# Designing a minibinder for a phage head-tail connector protein

The target was the phage gp6-like head-tail connector protein from Erysipelotrichales.

Target sequence: MDNMAKLTILKNNLQMLNNTNDEYLDSLLEQAESLMKREGIQNDETMDYHMAQIDYAAFLFRKRANLEAPFPDHLRWELNNLLFSQKAR

Starting binder sequence: SENFAAEVDAVGDGGDVTRANLLEAIDRIKRRSTNEDFKRLLNLFSIVVAESDSEDRRRRILRLLRRAARRGRLSAAEADAFAQELLAILD

This is the structural model for those sequences.
């Protein structure tokens, strides 16, 4: 999935109607990949990886806007599934 | 009250612990369980079993699965503990 497609899905998740935050959202997608790599999750270019990256970036956006935003249970299990799948190979 | 050890005990009777037999048992347990933390743990077991390359590893996974299935209902912390043991098998 290319960066434009990721950005489009991320903006839809955040209900954004314009391009005002595009550079910031791109930086969040990069931050999400870096944080996932720290947890041992490699970018294997699968759809599952890209969707987790987008969900992580959405969390990073929401947390910056609201410091009380919780880490979503769904995101935790997406990351676990990726980690265990990659480790099992 | 949800003890699934019997479903696990049937795996390997008279033969090898295959990917297919172990995955089928996990699927049967998932269909019956009402506990979300246990079902999430079972999803991790399915992922690991599908990629397993040796019967020795599958037998280690089976023994851990039996312990979890005997409990059947897990808190989030208990499911995390089993997941860490599963990860250790993968080293």

All structures here were predicted, and every binding outcome was inferred from them rather than measured.

## Binder helices 3 and 5 and the loop after helix 3

Round 1 tested A83F in helix 5 of the binder. The starting design had no reliable placement on the target, so the contacts of Ala83 were unknown. The variant was expected to bind about as well as its parent, the best design so far. It could not be placed reliably either, leaving no contacts to interpret, and alanine stayed.

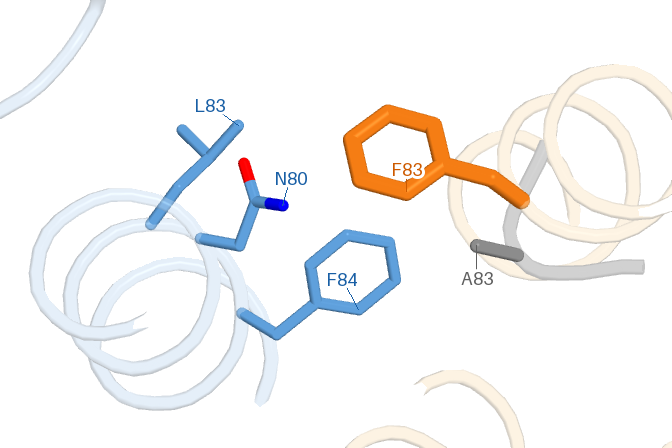
A83F near target Asn80, Leu83 and Phe84, with the old side chain in gray, the new one in orange and target residues in blue. Each close-up shows one of several predicted models, with close polar atoms joined by dashes; the discussion ignores those that don't recur across predictions.

Round 2 made L44I in helix 3, where the partners of binder Leu44 were likewise unknown. This variant was expected to be a weaker binder and was dropped. Its placement remained uncertain, so contacts could not explain the result, although isoleucine branches next to the backbone and may have fitted the helix less comfortably.

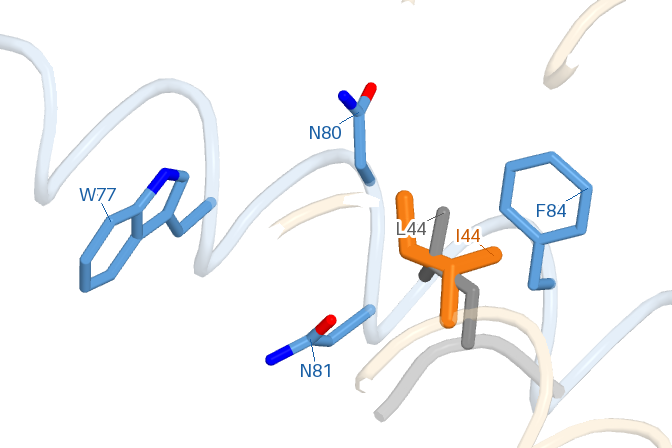
L44I with target Trp77, Asn80, Asn81 and Phe84.

In round 3, S52V replaced a binder loop serine whose contacts were also undefined. The result was expected to be a stronger binder, and it became the parent. The complex now had a well-defined arrangement, yet Val52 made no consistent contact with the target. Any benefit was probably indirect, perhaps because valine restricted the loop after helix 3.

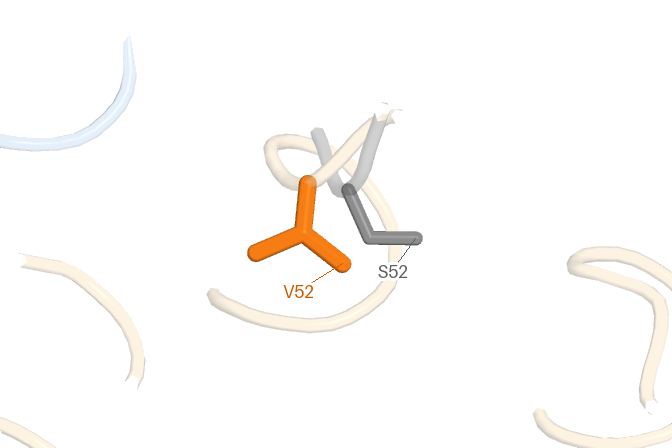
S52V, with the old binder superimposed on the new pose and no target residue near enough to draw.

## Around target Trp77, Phe84 and Lys87

Round 4 introduced L41H in helix 3, where binder Leu41 only grazed target Trp77. A much weaker binder was expected, and leucine was kept. The variant lost its reliable placement, suggesting that a polar ring was a poor substitute for leucine, either against the tryptophan or within the binder's own fold.

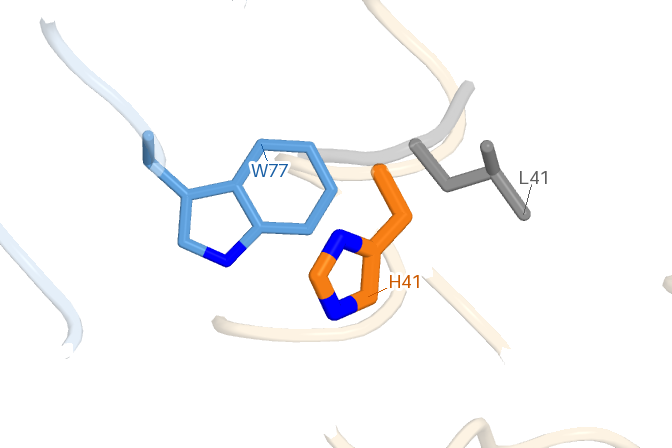
L41H overlaid on the parent's pose, beside target Trp77.

The neighboring binder residue, Arg40, lay against the same tryptophan, and round 5 changed it with R40L. This variant was expected to bind far more weakly and was set aside. No dependable complex emerged. Arginine can lay its long chain and flat, charged tip along an aromatic ring, and leucine probably lacked the necessary reach or charge.

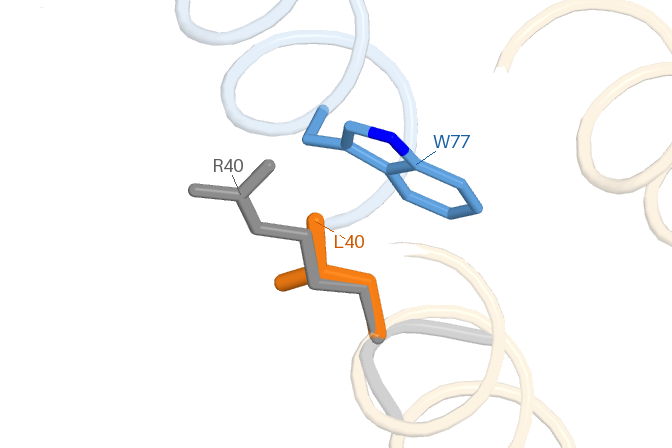
R40L overlaid on the parent's pose, beside target Trp77.

Round 6 applied L90D near the end of helix 5, where binder Leu90 rested against target Lys87. The expectation was a much weaker binder, so the parent stood. The variant had no clear binding position. Although an acid might seem a natural partner for lysine, leucine had probably been covering the lysine's hydrocarbon stem, which a short, charged aspartate would do poorly.

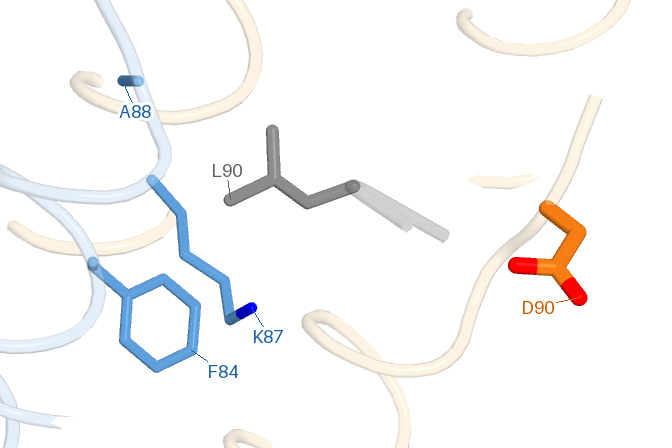
L90D superimposed on the parent's pose, with target Phe84, Lys87 and Ala88.

In round 7, L86A shortened a helix 5 leucine that touched target Phe84. The variant was expected to be a weaker binder and was not retained. Its position on the target was uncertain, and alanine's methyl group was probably too small to maintain the hydrophobic contact with the ring.

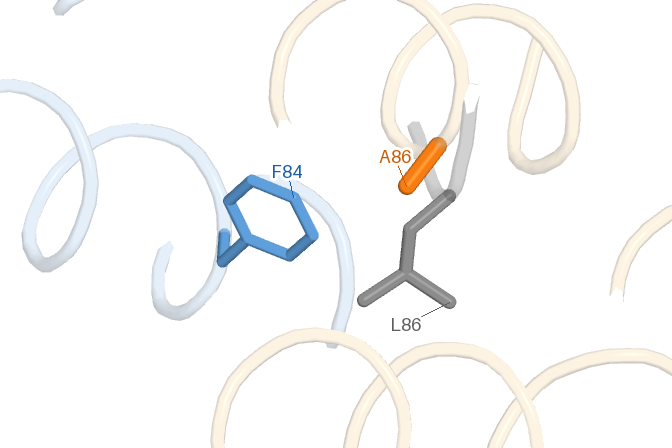
L86A beside target Phe84.

## The target surface from Asp73 to Phe84

Round 8 tested D80E in helix 5. Binder Asp80 had leaned on target Arg76 and formed a hydrogen bond with target Asn80. A stronger binder was expected, and the mutation joined S52V in the parent.

Glu80 kept the hydrogen bond but gave up the Arg76 contact. Elsewhere, binder Arg40 reached target Asp73 and binder Ile47 met target Asn81 and Ser85, while binder Asp37 lost a hydrogen bond to target Trp77. The extra methylene may have preserved the link to Asn80 while letting helix 3 settle more fully against the target.

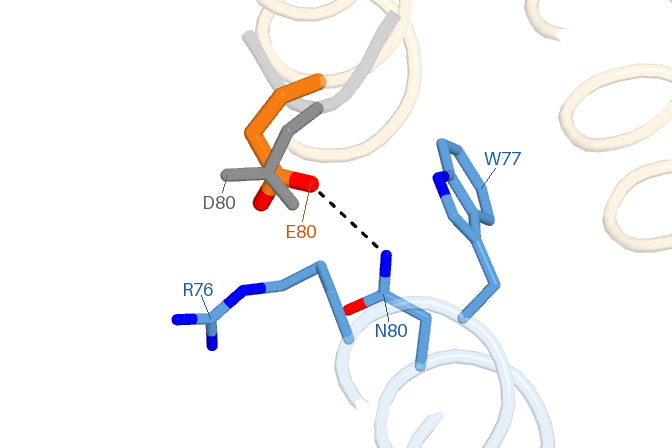
D80E with target Arg76, Trp77 and Asn80.

Round 9 made L44V at a binder leucine that now contacted target Trp77, Asn80, Asn81 and Phe84. The variant was expected to bind more weakly and was discarded. Val44 still touched both aromatic residues but neither asparagine, and binder Ala83 gained a contact with target Phe84. Valine apparently sacrificed reach while still placing bulk close to the backbone.

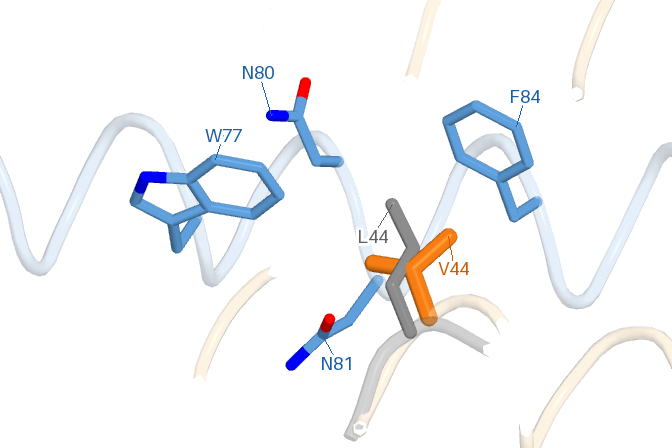
L44V among target Trp77, Asn80, Asn81 and Phe84.

In round 10, L41F enlarged binder Leu41, which in this parent sat against target Trp77. The mutation was expected to give a far weaker binder and was left behind. The complex was no longer well defined. Two aromatic rings can pair favorably, but this site probably lacked room for a rigid phenyl group.

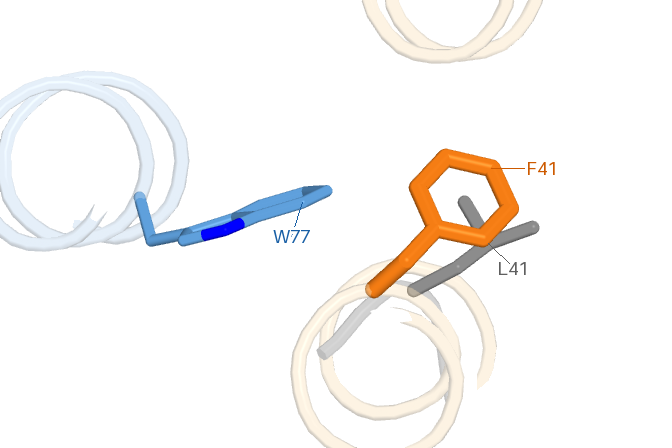
L41F next to target Trp77.

Round 11 repeated L41H, now in the parent carrying D80E, with its fuller contact between binder Leu41 and target Trp77. Once again a much weaker binder was expected, and the parent was unchanged. Reliable placement was lost in both backgrounds, which suggested that histidine itself was a poor match for the site.

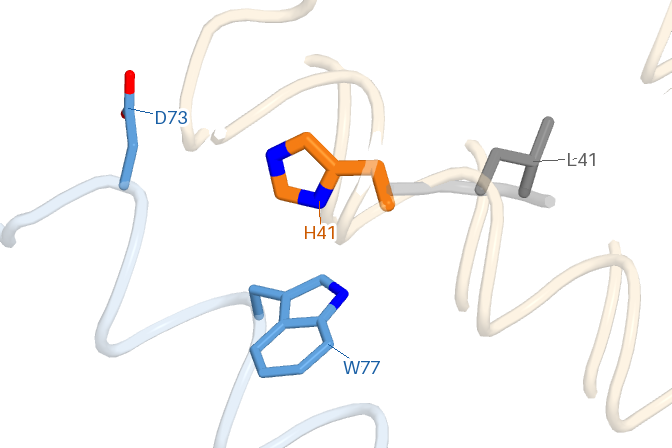
L41H with target Asp73 and Trp77.

Round 12 introduced R40F, replacing the binder arginine that spanned target Asp73 and Trp77. This variant was expected to be a far weaker binder, so arginine remained. No trustworthy placement was found. Together with R40L, the result implied that hydrophobic surface alone was insufficient here, and that a flexible, positively charged side chain better suited an acid and an aromatic ring together.

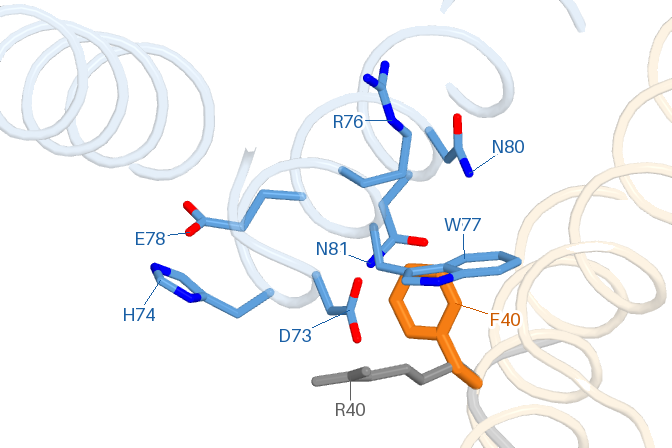
R40F overlaid on the parent's pose, with target Asp73, His74, Arg76, Trp77, Glu78, Asn80 and Asn81.

## The middle and margins of the interface

Round 13 tested L87Y in helix 5, where binder Leu87 touched target Phe84 and Lys87. Expected binding was essentially unchanged, and leucine was retained. Tyr87 kept both partners and added target Leu83. The position seemed to have room for a larger residue, but the added contact brought no evident advantage.

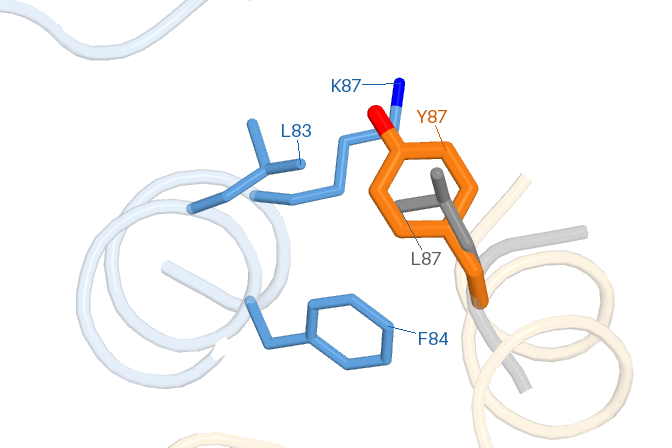
L87Y with target Leu83, Phe84 and Lys87.

In round 14, L44G removed the binder side chain that lay against target Trp77, Asn80, Asn81 and Phe84. The variant was expected to be a much stronger binder and became the new parent.

Gly44 only brushed target Asn81 and Phe84, but binder Ile47 gained a contact with target Phe84, and binder Val52 now reached target Ala88. Despite its many neighbors, leucine may have acted as a spacer that held helix 3 away from the target. On this reading, isoleucine and valine left awkward bulk beside the backbone, whereas glycine allowed an approach close enough to outweigh its usual cost to helix stability.

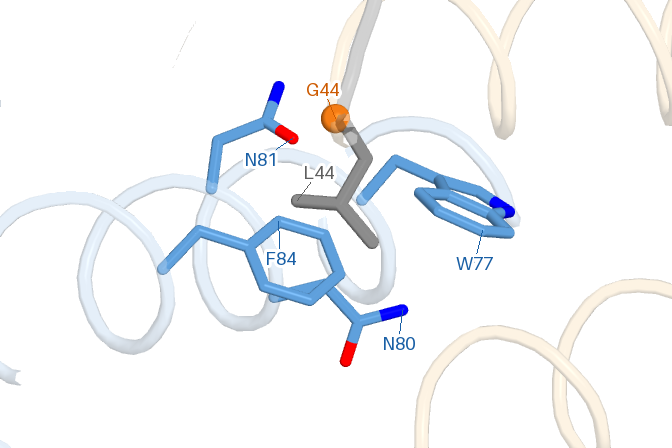
L44G facing target Trp77, Asn80, Asn81 and Phe84.

Round 15 made D91W at the binder's C terminus, where Asp91 formed a salt bridge with target Lys87. Binding was expected to be far weaker, and the mutation was rejected. The variant could not be positioned with confidence. Tryptophan removed the side-chain charge and probably left a large hydrophobic ring with no suitable place to settle.

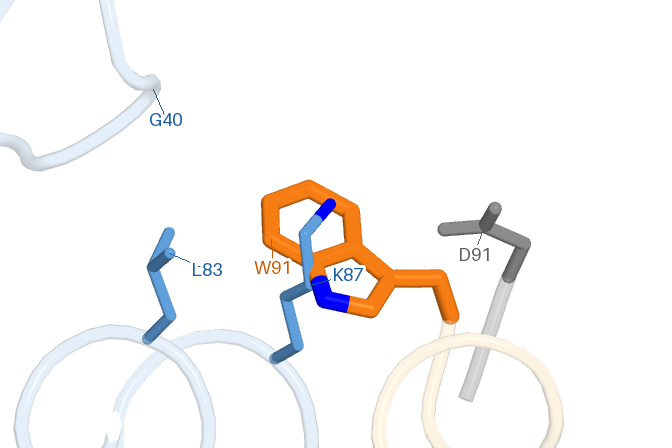
D91W superimposed on the parent's pose, with target Gly40, Leu83 and Lys87.

Round 16 reversed a charge in helix 4 with R59E. Binder Arg59 had no persistent contact with the target. The variant was expected to be neither a stronger nor a weaker binder, and the parent was kept. Glu59 found no regular partner on the target either, consistent with a position outside the interface.

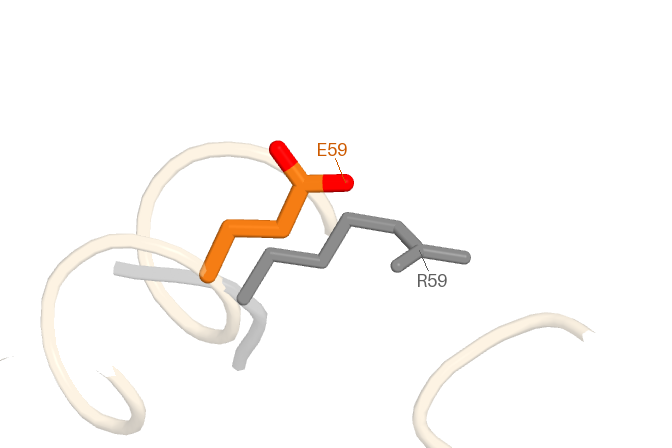
R59E, with no target residue close enough to be shown.

Round 17 tried L41M at the binder leucine adjoining target Trp77. A much weaker binder was expected, and leucine stayed.

Met41 still touched the tryptophan, but the surrounding contacts shifted. Binder Arg40 left target Asp73, met target His74 and made a backbone hydrogen bond with target Asn81, while binder Asp37 moved against the like-charged Asp73. The binder also lost the Glu80 hydrogen bond to target Asn80 and the Val52 contact with target Ala88. Since histidine, phenylalanine and methionine all fared badly, leucine's particular shape probably helped set the alignment of the interface.

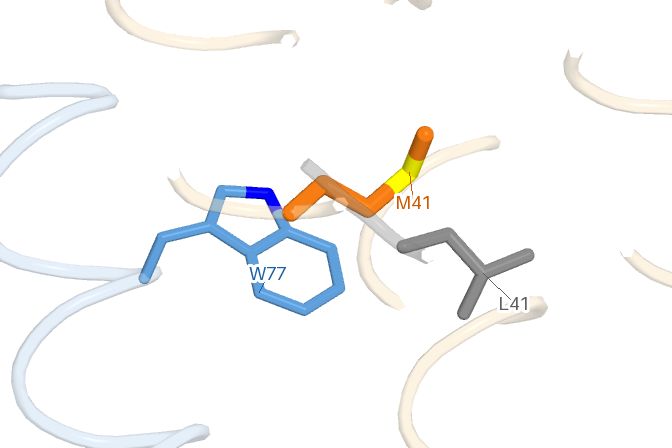
L41M against target Trp77.

## The interface as a whole

The best design carried L44G/S52V/D80E and was expected to be a much stronger binder than the starting design.

Final binder sequence: SENFAAEVDAVGDGGDVTRANLLEAIDRIKRRSTNEDFKRLLNGFSIVVAEVDSEDRRRRILRLLRRAARRGRLSAAEAEAFAQELLAILD

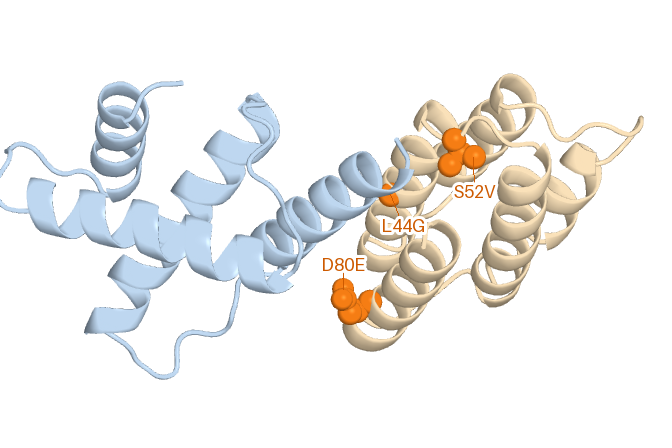
The final complex, with the target in pale blue, the binder in pale orange and the side chains that differ from the start as orange spheres.

The predictions favored a binder that laid helices 3 and 5 along the target's mostly helical stretch from Asp73 to Arg89 and covered its two aromatic residues. Target Trp77 was met by binder Arg40, Leu41, Ala79 and Ala83, and target Phe84 by binder Ile47, Val48, Leu86 and Leu87. Farther along, binder Glu51, Val52 and Leu90 gathered around target Ala88.

Among the residues tested, helix 3 was best served by a long, positive arginine at 40, leucine specifically at 41 and no side chain at 44, followed by valine at loop position 52. On helix 5, the predictions preferred glutamate at 80 for the hydrogen bond to target Asn80 and hydrophobic leucines at 86 and 90, with the terminal Asp91 pairing with target Lys87. Binder position 87 accepted leucine or tyrosine, and position 59 accepted either charge.

The changes to avoid, according to the predictions, were hydrophobic replacements for binder Arg40 or Asp91, even a mild substitution at Leu41, branched bulk at 44, truncation of Leu86 and an acid in place of Leu90.